Client: The target is a HEAT repeat domain-containing protein from Rothia: MGEELKRVVAYKLLSADRDTVIDGLMEMVFAVGDVTWVSEQLCEQADSADTGVSSLAITCFGHLAQLHQQVGDTSRIFQLLRDKHRSPVPDIRGAAEDAMEDISVFMGIDLRKK

The starting binder is an antibody Fv: VH: QVQLVQSGAEVKKPGASVKVSCKASGYTFKDYAINWMRQAPGQGLEWMGWIFALVEHKKYADKFQGRVTFTLDTSISTAYMELSRLRSDDTAVYYCARRSLLEMHLRYWGQGTLVTVSS VL: DVVMTQSPLSLPVTLGQPASISCRSSQSVLEGDIVVFMHWYLQKPGQSPQLLIYKISNRASGVPDRFSGSGSGTDFTLKISRVEAEDVGVYYCMQTNIFSATFGQGTKLEIK

The two are predicted to dock like this:
Amino acid sequence: MGEELKRVVAYKLLSADRDTVIDGLMEMVFAVGDVTWVSEQLCEQADSADTGVSSLAITCFGHLAQLHQQVGDTSRIFQLLRDKHRSPVPDIRGAAEDAMEDISVFMGIDLRKK
Amino acid sequence: QVQLVQSGAEVKKPGASVKVSCKASGYTFKDYAINWMRQAPGQGLEWMGWIFALVEHKKYADKFQGRVTFTLDTSISTAYMELSRLRSDDTAVYYCARRSLLEMHLRYWGQGTLVTVSS
Amino acid sequence: DVVMTQSPLSLPVTLGQPASISCRSSQSVLEGDIVVFMHWYLQKPGQSPQLLIYKISNRASGVPDRFSGSGSGTDFTLKISRVEAEDVGVYYCMQTNIFSATFGQGTKLEIK
């Protein structure tokens, strides 16, 4: 059951249709319990050329922090968020700031001070 | 304080369109979905769909697909619902509500907008 | 489509007595690939609906402890241990997932 859901989500994330990709992102954060697998997909989508997709993917690390009190590989994820926080793109910076704030509130880790 | 304030009552003829506004305050508008519901006189609540401001992503209930359009003006934190090709059975109070991010409940509701469709 | 069925649709209750409202989903809340939630709302006369219970059994802020929710699978119950005059109105259950929501038909609670 969990493996079939991952397959369905993976197909959605590969779609050329933006709305289908967004459905996949939302579905995996709320329905897939494997935080490590979900965070790997979020890392991939955080580099999407579609700023709506990439900003949502970055924001979703905050959702993982709230839902699971963890975000996956903290070394990789925290560096990704610091890099995105320095992005010249306002929506990407904002998404990174929101995710960092959620991680501070729900995991007790302040990425902005390091 | 989270607040949703809707536009005033409307009277329309069959075949027209109506656009109801929902102005949000007291929270970061882009972070939450705005849901739209309606309630015909003496009837129950009916979900119409939602719009998520961050990515302007939308879902419409099947019943309204093709007649309803959700839009946003993020510069004034306002959501809009437009219903076209109005019929007399579209007479209802229309509500907006903010969906909570993770529990998907509707804690904060607008005051409602009566739309009357009559000839 | 998910169908939410409430019973009773009309509930006259003597002041101070308990009340119970039932809600049944055509599909299991915890079945399938998408997370599904169950919530309860009260719409008092002339007002917008207000959140009463979220996620089956959690009282929203400001809701008195005489309200409780329970249930699992397809069957859910809202209970009021002692009905007060201010509890008059229409009660709605709602099932949600990330993409959609469905309300029950409503239960009108009246003091007899």

How does it sit on the target?

Consultant: It has no reliably predicted position there. Every structure and binding effect we discuss comes from a structure prediction model and its assessment of the interface, not from measurement. Residues are numbered sequentially along each chain, without an antibody numbering scheme.

Client: What does light D33A, in CDR-L1, do?

Consultant: It ranks far better and becomes the baseline. The Fv now takes a defined position, with light Ala33 just grazing target Ala31. So slight a contact suggests that the gain comes from removing the aspartate, whose charge may be unwelcome near an acidic target surface.

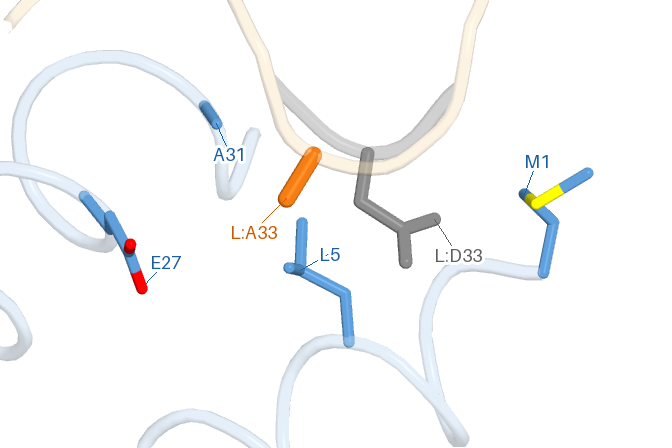
Light D33A, with the old side chain gray, the new one orange, and target Met1, Leu5, Glu27 and Ala31 blue. Here and below, any dashes link polar atoms that lie close in one sampled model; the text goes by what most predictions agree on, which may be fewer bonds.

Client: How about heavy H57K together with light F99H?

Consultant: The pair is computed to be strongly unfavorable, so the baseline stays. Heavy His57, in CDR-H2, hydrogen-bonds to target Asp19 and Asp23 and rests against Asp19 and Ile22. Light Phe99, in CDR-L3, lies against target Asp23, Met26 and Glu27. With both replaced, the Fv cannot be placed reliably, and this variant cannot tell us which mutation is responsible.

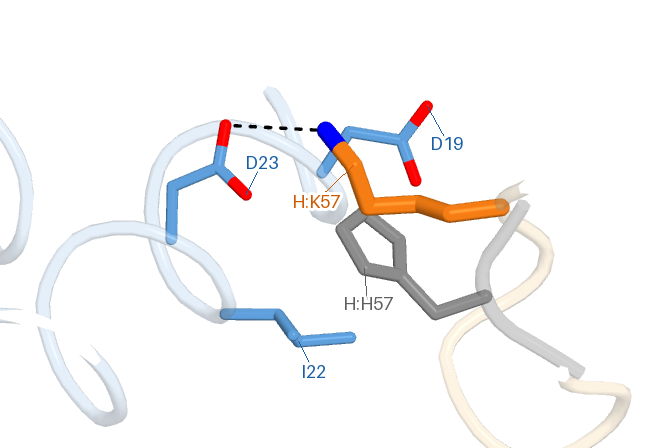
Heavy H57K with target Asp19, Ile22 and Asp23.

Client: And heavy D31Y, in CDR-H1?

Consultant: It ranks worse and is dropped. Heavy Asp31 sits near target Asp98, one negative charge beside another, whereas tyrosine lies against Asp98 and hydrogen-bonds to it. That looks like an improvement, so the contacts do not explain the result.

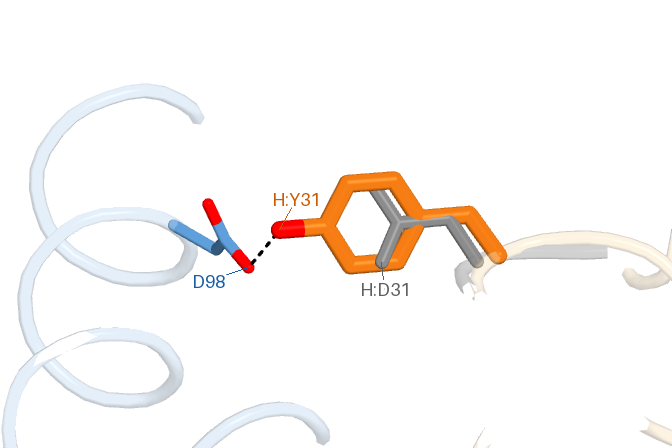
Heavy D31Y with target Asp98.

Client: What happens with heavy F52Y/L101E?

Consultant: This variant is expected to enhance affinity, and both mutations carry forward. In CDR-H2, heavy Phe52 only brushes target Leu56, while tyrosine settles against target Met26. In CDR-H3, heavy Leu101 skims target Met26, Phe30 and His63, and glutamate keeps only the faint Phe30 contact. Meanwhile, light Phe37 gains contact with target Phe30, and light Phe99 loses target Met26. Improved packing may be the reason, but neither mutation can be credited alone.

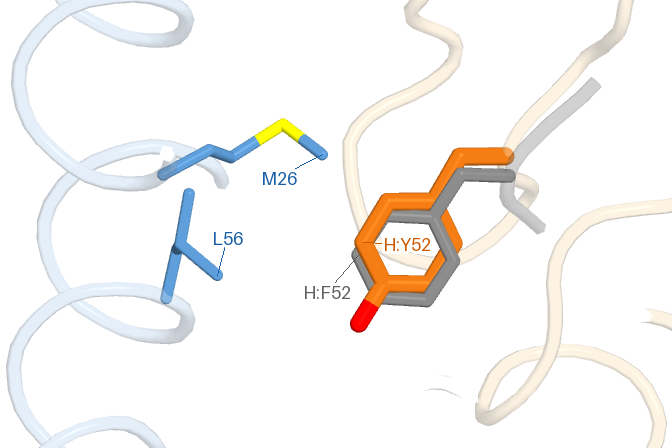
Heavy F52Y with target Met26 and Leu56.

Client: What about light A33G?

Consultant: It is computed to be unfavorable, so alanine stays. Light Ala33 has no consistent target contact in this baseline. Glycine grazes target Leu5 and Ala31, but light Phe37 comes away from target Phe30. Glycine's flexibility may loosen the loop, which would make alanine a good compromise: small and uncharged, yet more restrained.

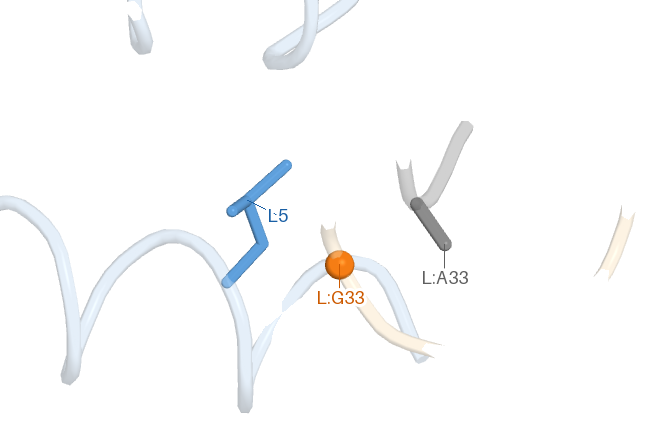
Light A33G with target Leu5.

Client: How does heavy H57K fare on its own?

Consultant: It ranks far worse and is not kept. Histidine's hydrogen bonds to target Asp19 and Asp23 give way to a complex with no dependable arrangement. A positive charge seems a natural partner for those aspartates, but apparently cannot substitute for the ring. This mutation could be enough to explain the earlier paired result.

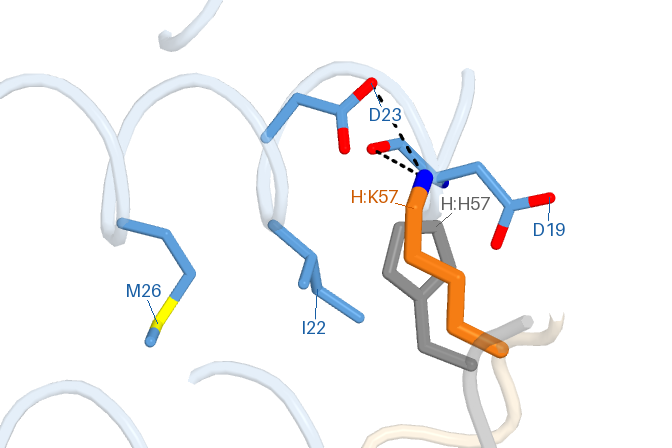
Heavy H57K with target Asp19, Ile22, Asp23 and Met26.

Client: And heavy H57N?

Consultant: Asparagine is expected to reduce affinity sharply, so the baseline holds. The Fv's position again becomes uncertain. An amide can mimic some of histidine's hydrogen bonding, but it may be too short to reach both target aspartates while covering Ile22.

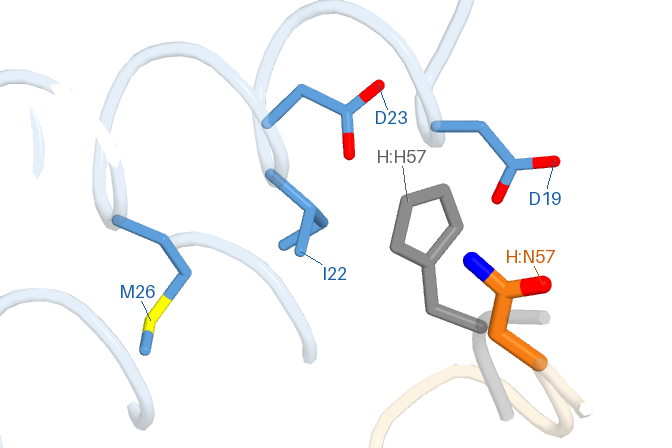
Heavy H57N with target Asp19, Ile22, Asp23 and Met26.

Client: What comes of heavy K59E with light F99Y?

Consultant: Together they rank far worse, and neither is retained. In the baseline, heavy Lys59 of CDR-H2 forms a salt bridge with target Asp23, and light Phe99 rests on target Asp23 and Glu27. The variant has no trustworthy placement. Glutamate plausibly turns attraction into repulsion, though the added tyrosine hydroxyl could also contribute.

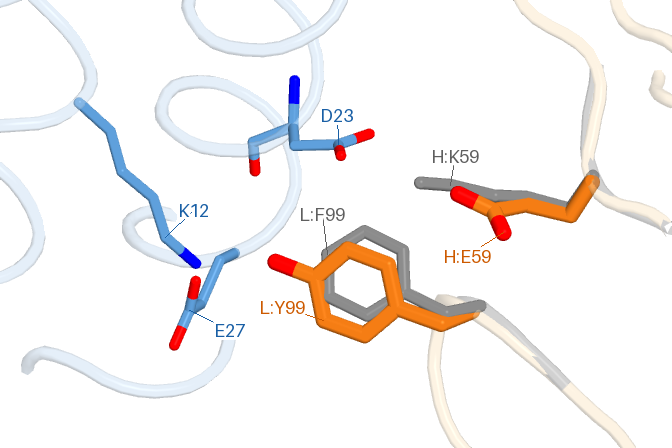
Light F99Y and heavy K59E, with the variant overlaid on the earlier design's pose, beside target Lys12, Asp23 and Glu27.

Client: What does heavy H57L give?

Consultant: It is computed to be highly unfavorable, and histidine remains. No reliable arrangement emerges. Leucine could in principle suit target Ile22, but its side chain cannot hydrogen-bond to Asp19 or Asp23. Taken with lysine and asparagine, this suggests that the site needs both histidine's shape and its polar nitrogens.

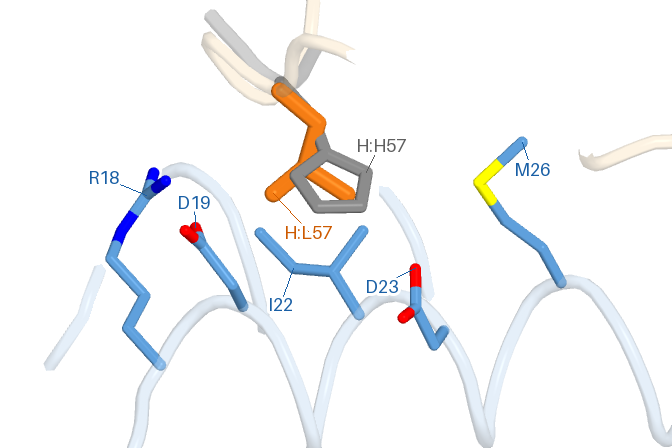
Heavy H57L, with the variant overlaid on the earlier design's pose, beside target Arg18, Asp19, Ile22, Asp23 and Met26.

Client: How about heavy E101K with light V35P?

Consultant: That combination ranks better and becomes the baseline. Heavy Lys101 skims target Phe30, as glutamate does, and also brushes His63. Light Pro35, in CDR-L1, keeps valine's contacts with target Phe30 and Ala31.

Around them, light Ala33 settles onto target Leu5 and light Phe99 regains target Met26. Packing is lost between heavy Tyr52 and target Met26, light Phe37 and target Phe30, and light Ile98 and target Glu27. Proline may stiffen its loop and lysine may suit the acidic target, but their effects cannot be separated.

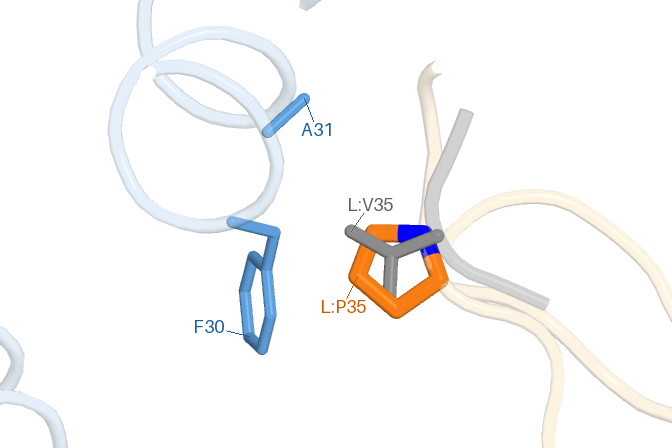
Light V35P with target Phe30 and Ala31.

Client: And heavy M104Y, in CDR-H3?

Consultant: This mutation is expected to reduce affinity greatly and is discarded. Heavy Met104 fits against target Phe30, whereas tyrosine hardly meets it, and heavy Leu102 loses its packing against target His63. The bulky, rigid ring probably cannot fit where the flexible methionine does.

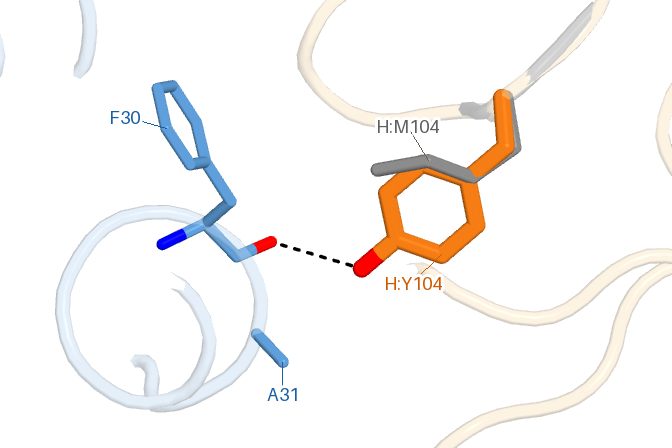
Heavy M104Y, with the old binder overlaid on the new pose, beside target Phe30 and Ala31.

Client: What does light F99H do alone?

Consultant: It ranks about the same, so phenylalanine stays. Histidine keeps the contacts with target Asp23 and Glu27, gives up Met26 and adds a hydrogen bond to Glu27. Light Ile98 also regains target Glu27. The gains and the loss seem to balance, further implicating heavy H57K in the earlier pair, although the baseline has changed since.

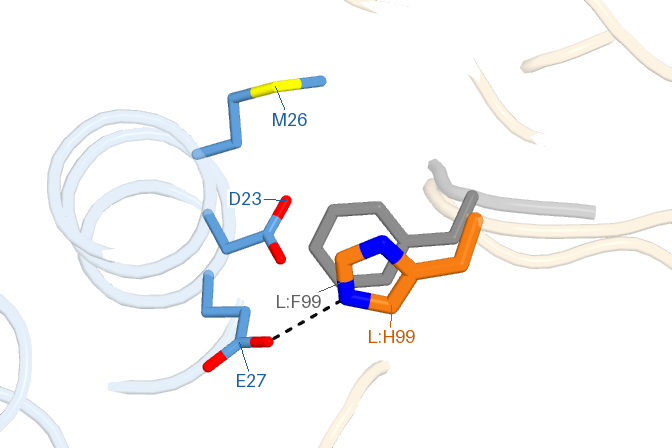
Light F99H with target Asp23, Met26 and Glu27.

Client: What about heavy D31K?

Consultant: It is computed to be favorable and joins the baseline. Where aspartate faces target Asp98 with a like charge, lysine lies against it and forms a salt bridge. Since neutral tyrosine ranks worse than aspartate, the benefit probably comes from supplying the opposite charge, beyond merely removing repulsion.

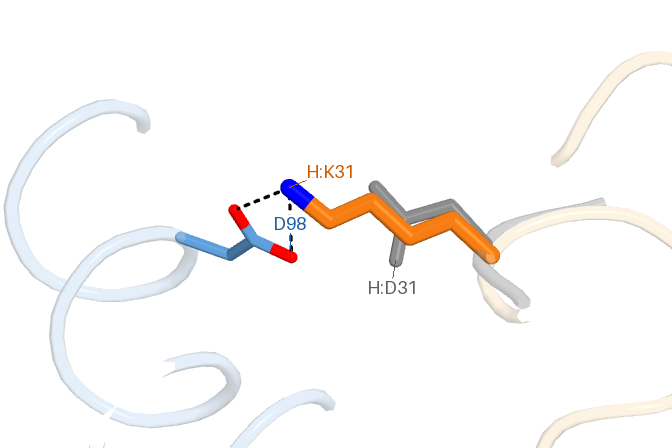
Heavy D31K with target Asp98.

Client: How does heavy K31R/K59N compare?

Consultant: The variant ranks worse and is set aside. Heavy Arg31 preserves the packing and salt bridge with target Asp98. Heavy Asn59, however, makes no lasting target contact, so the lost salt bridge to target Asp23 is the likelier cause.

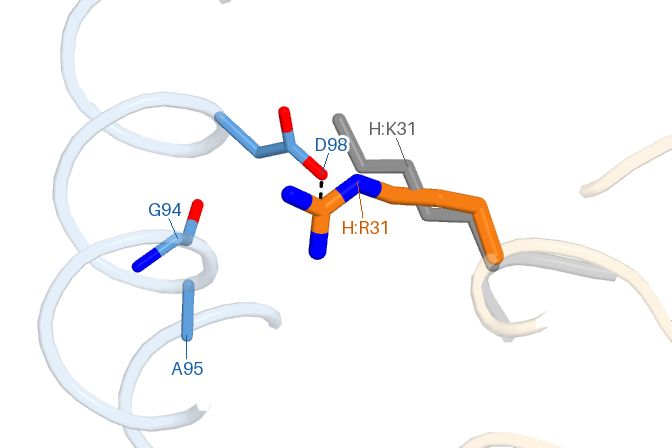
Heavy K31R with target Gly94, Ala95 and Asp98.

Client: And heavy K31R by itself?

Consultant: It is computed to be roughly neutral, and lysine stays. Both side chains lie against target Asp98 and pair with its charge. That points to heavy K59N as the cost in the preceding variant.

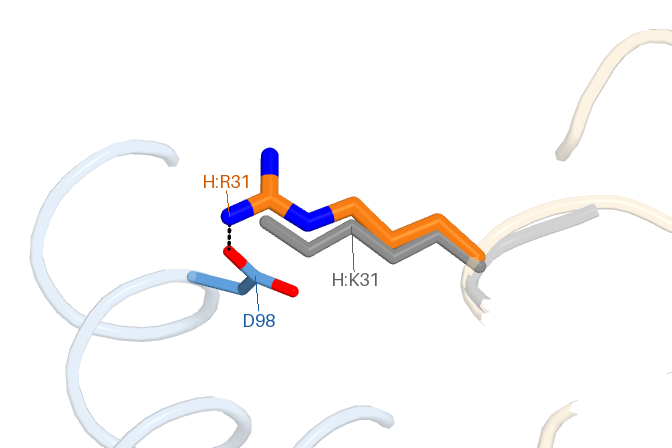
Heavy K31R with target Asp98.

Client: Which design is best overall?

Consultant: The one with heavy D31K/F52Y/L101K and light D33A/V35P, which ranks far better than the start and has a confidently predicted interface: VH: QVQLVQSGAEVKKPGASVKVSCKASGYTFKKYAINWMRQAPGQGLEWMGWIYALVEHKKYADKFQGRVTFTLDTSISTAYMELSRLRSDDTAVYYCARRSKLEMHLRYWGQGTLVTVSS VL: DVVMTQSPLSLPVTLGQPASISCRSSQSVLEGAIPVFMHWYLQKPGQSPQLLIYKISNRASGVPDRFSGSGSGTDFTLKISRVEAEDVGVYYCMQTNIFSATFGQGTKLEIK

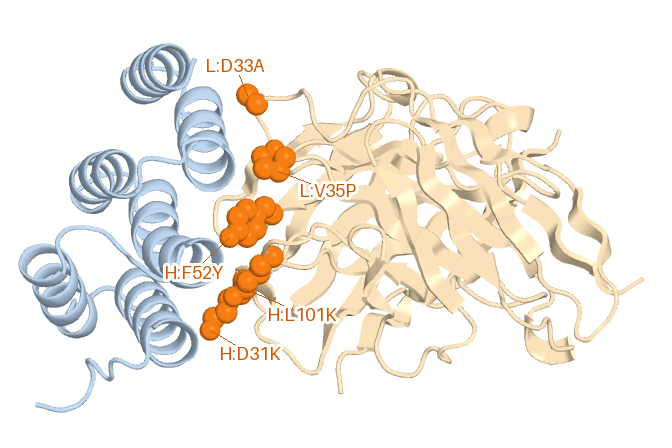
The whole final complex, with the target pale blue, the binder pale orange, and side chains that differ from the start as orange spheres.

Client: What does this target want from a binder?

Consultant: The predictions favor specific partners for its aspartates. Heavy His57 hydrogen-bonds to target Asp19 and Asp23, heavy Lys59 pairs with target Asp23, and heavy Lys30 with target Asp91. Either lysine or arginine at heavy 31 serves target Asp98.

They also favor nonpolar cover for the target's helices. Heavy Leu102 and Met104, with light Pro35 and Ile98, surround target Phe30. Heavy Trp50 and light Ile98 and Phe99 meet target Met26, though light 99 also tolerates histidine. Heavy Leu54 and Val55 cover target Leu56, and small light Ala33 meets target Leu5. Several of these positions are never varied, so their roles rest on modelled contacts alone, while heavy Tyr52, heavy Lys101 and light Pro35 are supported only in combinations.

The predictions argue against replacing heavy His57, giving up the positive charge at heavy 59, putting tyrosine at heavy 31 or 104, and using aspartate or glycine at light 33.